# A minibinder at the surface of MraZ

The target was the transcriptional regulator MraZ from Cyclobacteriaceae.

Target sequence: MGVFTGDYICKLDAKGRLVLPARLKASLPESPSNELYLRKGLENCLVLRTHLEAKKEYSLLANLDATDERVRDFQRAYFRREVIVEMDSAGRILIPKNLLLYAKLEDSASVIGIGTRIEIWNTESLDAREEAALGNYAAMYSEFMGKNG

Starting minibinder: SFPVKVLQSLLKMPKPPSEEELKKMIFDAKKELLEIYKKEFPDFSEKDYQEFISDASLFQNLMEAMWQFMVEQWEASQ

Predicted starting complex, target first:
């Protein structure tokens, strides 16, 4: 039952391997496999999560009415280029080249823990998203926390 | 299930909602989901609350992904 937290700068080697920060690795649940699920994120980032979390995603999406073409198109868009990555004994994962290109990753990445998932970003892209979001932060916080009875 | 019904209602909208409308849909839905969890678990424990938080986070992620897909489809059709 891991809760992923923290903001880290990680290096990528020439092959696209990234060492998970020790605190994120320590938050992974005990598992017989070192498999993690890597997919495209919304804003040209990557999303890494456990098998259990990915399974919950599949369960919800499978219950959508797939006789509707829009549902099928969404399911394809959501899962295209998802890969299973194995974390090696050094805590490294290999990010495929197509996902490196999607997320604009070269020799480094920002890696952030956001509860049930880890996001992997081009640092400049993440900084730009954060600056754009600052104007809305007080409103979002007030709505979520202030109305939370 | 309730999360599936909300996801389907979003995708059925004739055009994507604004970002603020989406945030309100997610907030309202998460509030209702919490009430559903409280009814299903009479002794709503800390463990039950943590499961709710995990499920609500997943639900929000799927709503946002669906919304982005709708925006892209809408822009391509204009």

All structures and changes in binding described here were computed, not measured.

## The target's D65 loop and flanking helices

The first trial made Q8E+L11D in binder helix 1. Q8 had touched target L64 and hydrogen-bonded to the D65 backbone, while L11 had rested on target R70 and V71. Under these edits, predicted binding was about the same, and the start remained the running best. The aspartate gave up the leucine's packing and sat near the like-charged target D68, but binder L7 reached target L64, perhaps compensating.

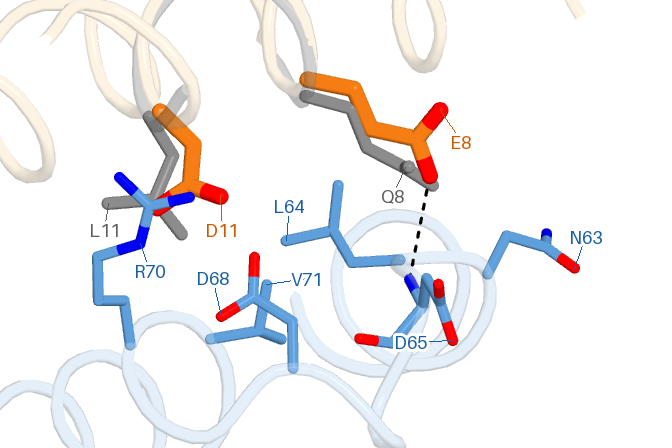
Q8E+L11D near target L64, D65, D68 and R70, with old side chains gray, new ones orange and target residues blue. These views use one predicted model apiece and draw its polar contacts as dashes; the text follows the consensus of the predictions, so the two can differ.

S57N+F69K altered helix 3, where S57 had grazed target T116 and R117 and F69 had covered target D73, F74 and A77. What the pair did to modelled binding was weaken it. The binder shifted, and its lysine held only target F74, suggesting that the ring had suited this patch better.

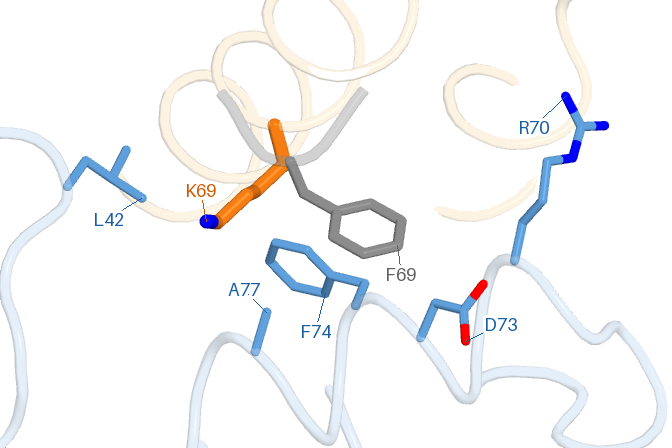
F69K beside target D73, F74 and A77.

L62F replaced a leucine lying among target L60, L61 and Y78. It greatly weakened predicted binding. The ring kept those partners and added target E57, so lost contacts were no explanation; it may have fitted the hydrophobic cluster poorly.

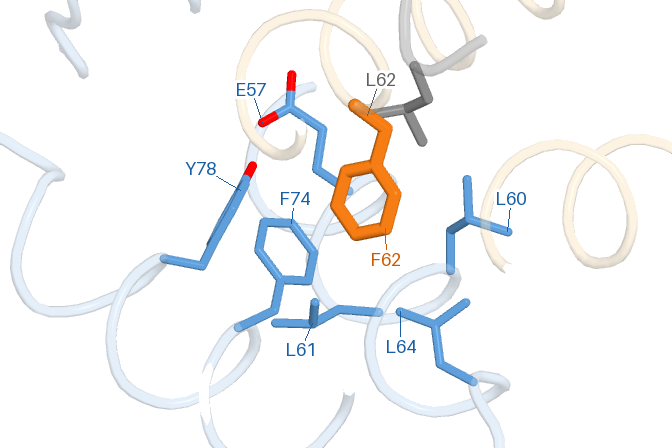
L62F among target E57, L60, L61 and Y78.

Q8I+L58F changed the glutamine at target L64 and D65, and a leucine lying across target K56, E57 and L60. The variant was predicted to bind far less strongly than the running best. Isoleucine could not hydrogen-bond to the D65 backbone, and phenylalanine added bulk without new partners; either could have been responsible.

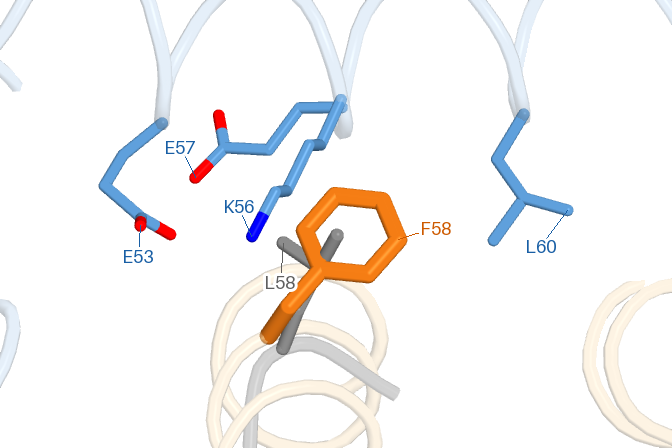
L58F against target K56, E57 and L60.

Before L7V+F27N, binder L7 had brushed target L64, and F27 in helix 2 had leaned on target E143 and F144. Under the pair, computed binding was worse. The valine settled against target L64, but the asparagine found no lasting partner, so lost aromatic packing was a plausible cause.

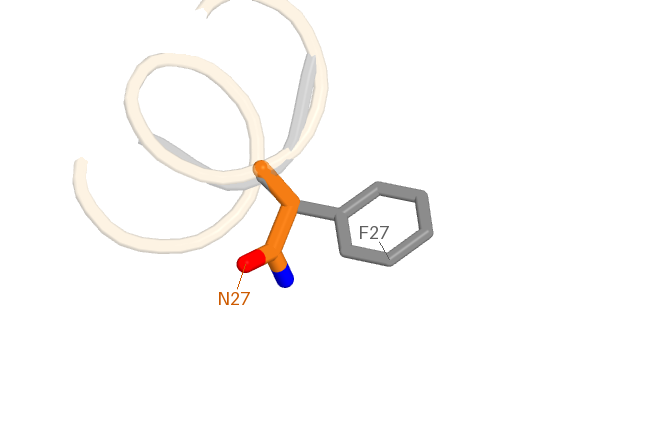
F27N, with the old binder laid onto the new pose and no target residue near enough to draw.

L58K+F69D put charges where the binder had met target K56, E57 and L60, and target D73, F74 and A77. Their predicted effect was to weaken binding sharply. The aspartate formed a salt bridge with target R81 but retained packing only with F74, while the lysine lay against target K56. Lost hydrophobic cover and charge repulsion may both have contributed.

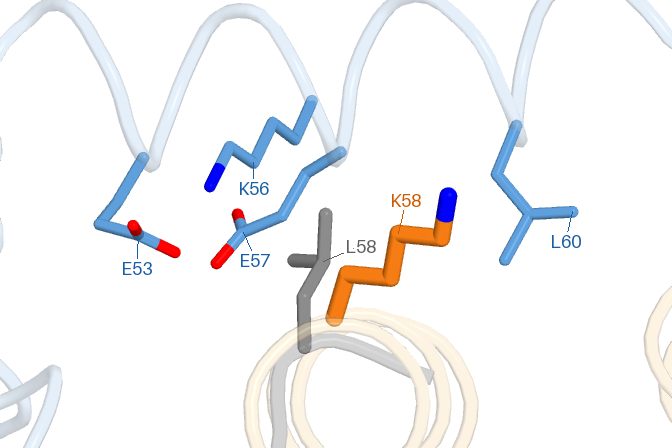
L58K beside target K56, E57 and L60.

## Helix 3 between target K56, F74 and L42

M66I+E72Y changed a methionine touching target F74 and a glutamate with no stable partner. The pair improved predicted binding and gave the new running best. The isoleucine kept target F74, and in a shifted pose binder L11 reached that ring too, while the tyrosine made no lasting contact. Closer packing around F74 was a likely reason, although neither edit was tested alone.

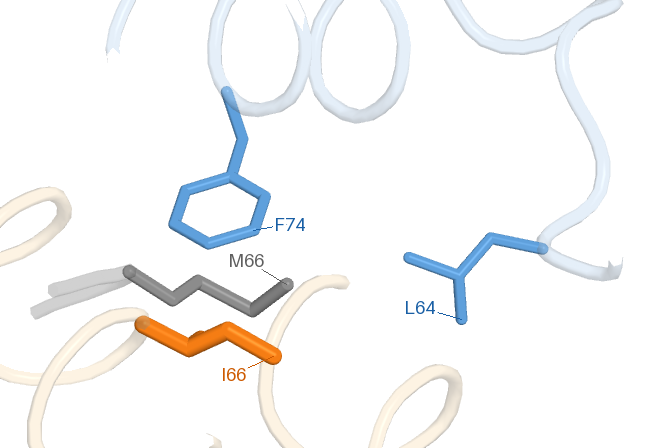
M66I near target L64 and F74.

L58A+E64V trimmed the leucine on target K56, E57 and L60 and replaced another unengaged glutamate. This variant was predicted to bind more strongly than the running best, and both edits were carried forward. The alanine still touched target K56 and E57, the valine met target L42, and binder K23 paired with target E43. Reduced crowding, the new hydrophobic contact or both could have helped.

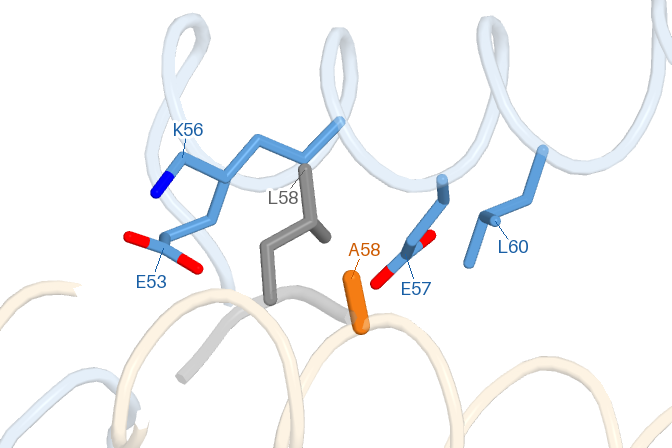
L58A facing target K56, E57 and L60.

S54N+A65Y replaced a serine hydrogen-bonded to target E53 and K56 and an alanine against target F74 and Y78. Under these edits, modelled binding was worse. The asparagine lost both hydrogen bonds and the tyrosine gained no partners, suggesting that the smaller residues had fitted better at one or both sites.

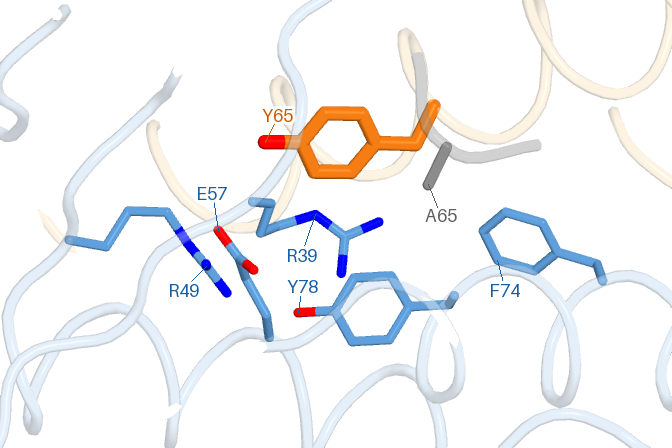
A65Y near target R39, F74 and Y78.

V64Y enlarged the binder residue resting on target L42. What it did to predicted binding was weaken it. The tyrosine touched the same leucine, so the contacts gave no clear reason; a compact side chain may simply have sat more comfortably.

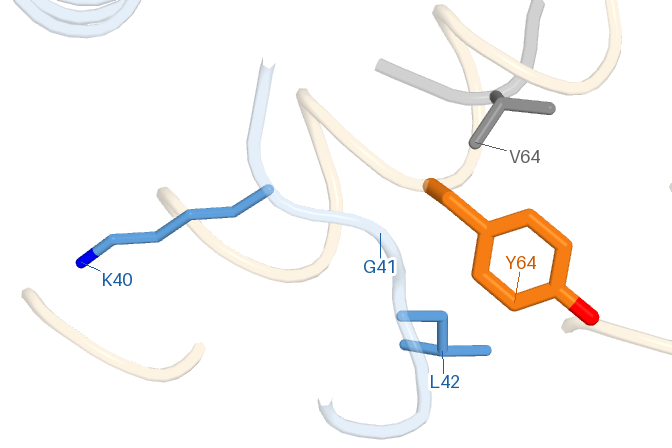
V64Y beside target K40, G41 and L42.

S54N+L62F revisited the serine at target E53 and K56 and the leucine among target E57, L60, L61 and Y78. The pair greatly weakened computed binding. The pose moved, the asparagine disengaged, and binder K23 lost its salt bridge. The earlier result for L62F alone made the ring the likelier cause.

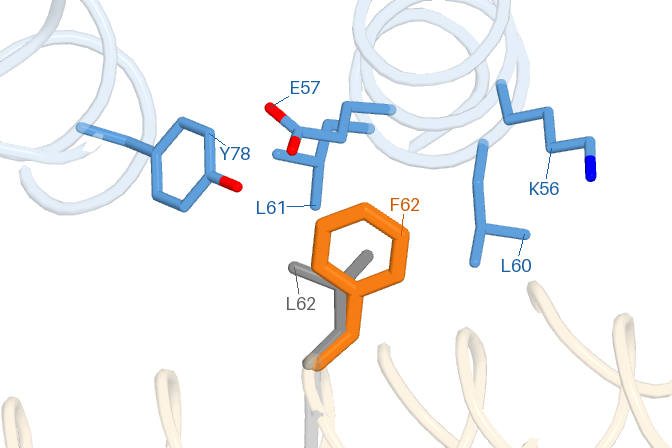
L62F among target L60, L61 and Y78, with the old binder laid onto the new pose.

A58W replaced the alanine against target K56 and E57. The variant was expected to bind far less strongly than the running best. Tryptophan added contacts with target E53 and T116, including a hydrogen bond to E53, yet binder K23 parted from target E43. Accommodating the indole probably disturbed the binder's seating.

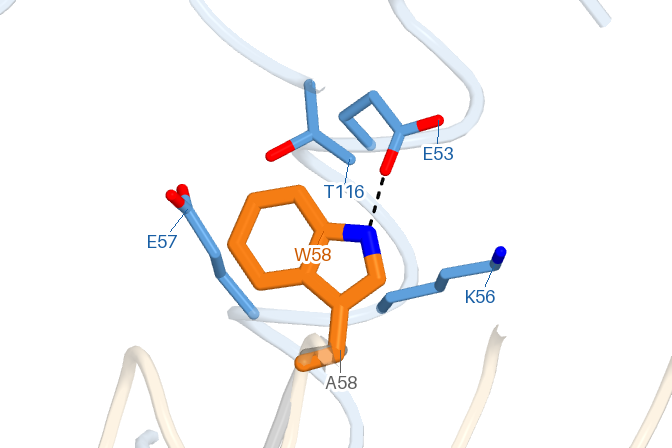
A58W near target E53, K56, E57 and T116, with the old binder laid onto the new pose.

## The rim and its neighboring aromatic patch

Before S57L+F69W, binder S57 had hydrogen-bonded to target T116, and F69 had covered target D73, F74 and A77. Under the pair, predicted binding was worse. The leucine lay on target T116 and R117, and the tryptophan extended to target R70. The added packing apparently failed to offset the lost hydrogen bond or the extra bulk.

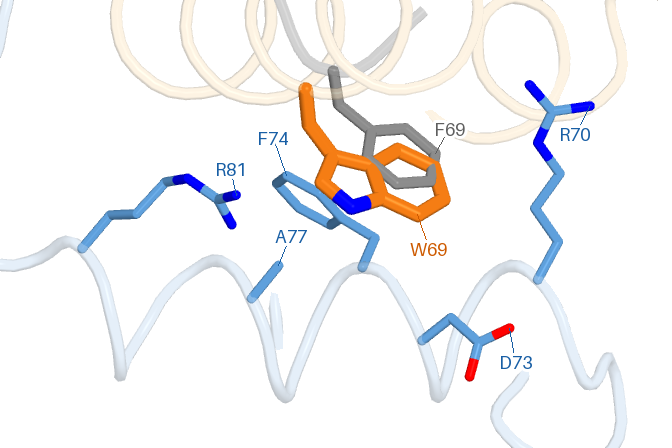
F69W over target R70, D73, F74 and A77.

K23W+Q68I replaced a lysine touching target L42 and paired with E43, and a glutamine bonded to the target's G41 backbone. Their modelled effect was to weaken binding. The tryptophan found no steady partner, and the isoleucine lay against target L42 and E43. Losing either polar interaction could have accounted for the result.

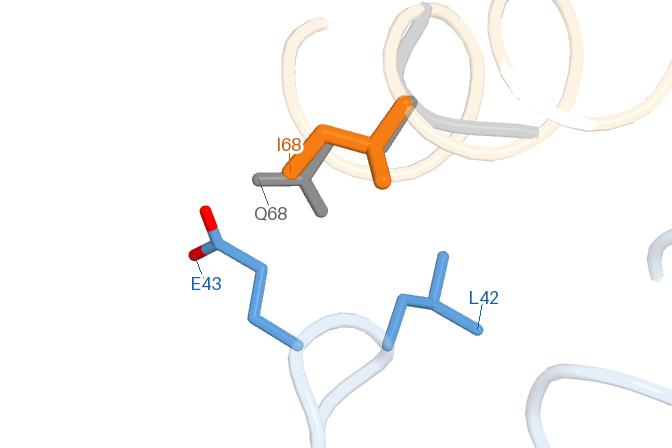
Q68I beside target L42 and E43, with the old binder laid onto the new pose.

Q8N+Q68L changed the glutamines bonded to the target backbone at D65 and G41. The pair weakened predicted binding. The asparagine preserved its bond, whereas the leucine traded its own for contact with target L42, and binder K23 lost its salt bridge. This again hinted that position 68 suited a polar side chain.

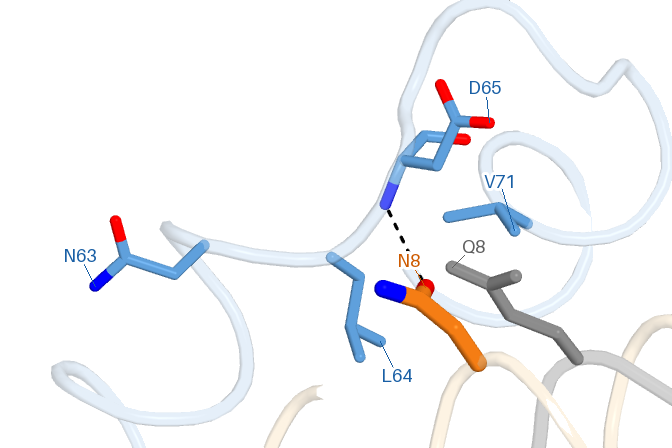
Q8N near target N63, L64 and D65.

L62F+A65L enlarged the leucine among target E57, L60, L61 and Y78 and the alanine on target F74 and Y78. The variant was predicted to bind much less strongly than the running best. The phenylalanine additionally reached target F74, and the new leucine target R39. Crowding seemed likely, though the cost of A65L could not be separated from that of L62F.

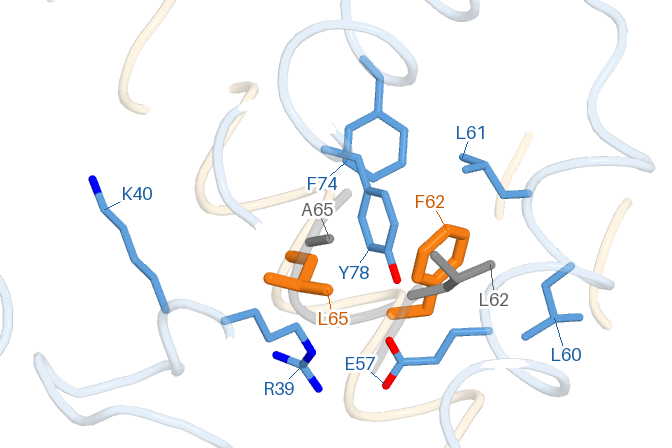
L62F+A65L among target R39, L60, L61, F74 and Y78.

Y72E restored the starting glutamate in place of a tyrosine with no lasting target contact. Under this edit, predicted binding was better, and the variant became the running best. The glutamate now formed a salt bridge with target R81, the probable source of the gain. The result also suggested that M66I had driven the earlier improvement.

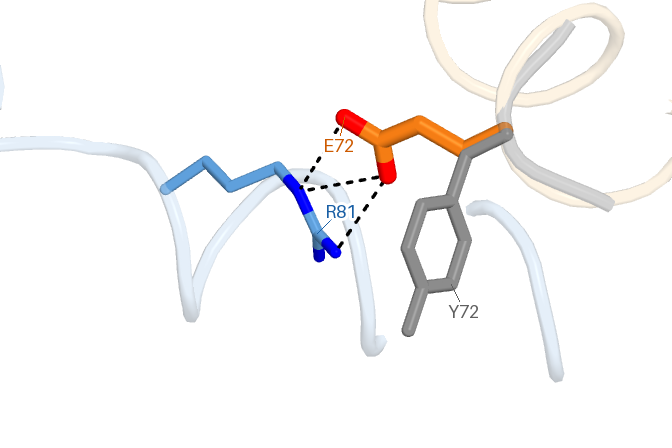
Y72E beside target R81.

A58H+A65W replaced the alanines facing target K56 and E57, and target F74 and Y78. What the pair did to computed binding was weaken it. The histidine bonded to target E53 and the tryptophan reached target R39, but binder E51 and D55 lost their salt bridges to target K56. The rings may have displaced that end of the helix.

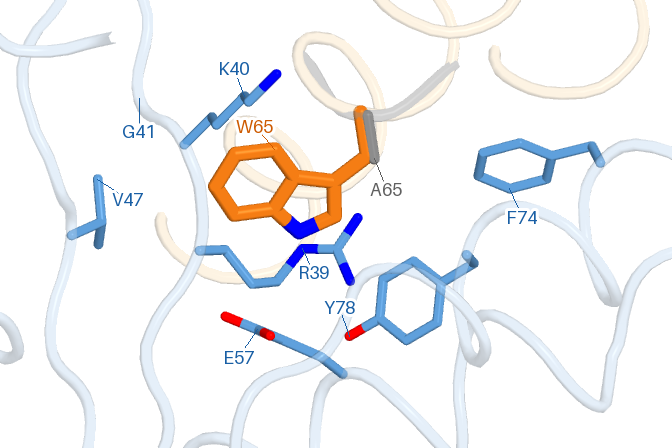
A65W near target R39, F74 and Y78.

## The whole interface

The best design overall carried L58A+E64V+M66I and was predicted to bind far better than the start.

Final sequence: SFPVKVLQSLLKMPKPPSEEELKKMIFDAKKELLEIYKKEFPDFSEKDYQEFISDASAFQNLMVAIWQFMVEQWEASQ

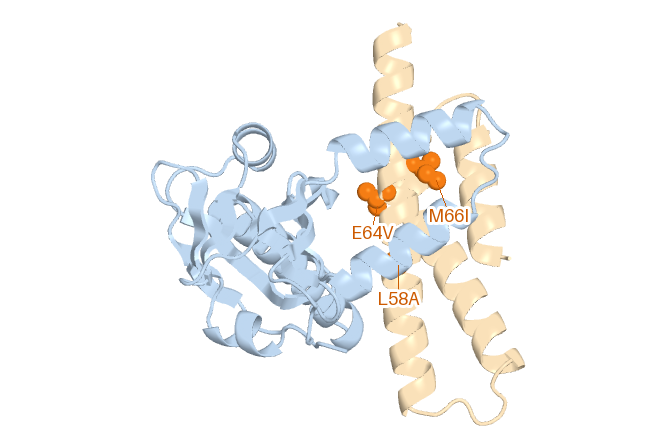
The final complex, with the target pale blue, the binder pale orange and the side chains of L58A, E64V and M66I as orange spheres.

The predictions favored a hydrophobic face of modest bulk on binder helix 3: L62 among target L60, L61 and Y78, I66 and F69 on target F74, and a compact V64 on target L42. Alanine was preferred at binder positions 58 and 65, although 65 was never varied alone.

Around that face, they favored polar side chains with matching partners. Binder E51 and D55 paired with target K56, binder E72 with target R81, and binder K23 with target E43. The binder's S54 and S57 supplied short hydrogen-bonding side chains, while its Q8 and Q68 reached the target backbone, at D65 and K40 in the final model.

The predictions weighed most clearly against phenylalanine at binder position 62 and tryptophan at 58, and also against tyrosine at 64. Paired edits cautioned, less directly, against charge at 69 and hydrophobic replacements at 68. Larger side chains often touched more of MraZ while lowering predicted binding.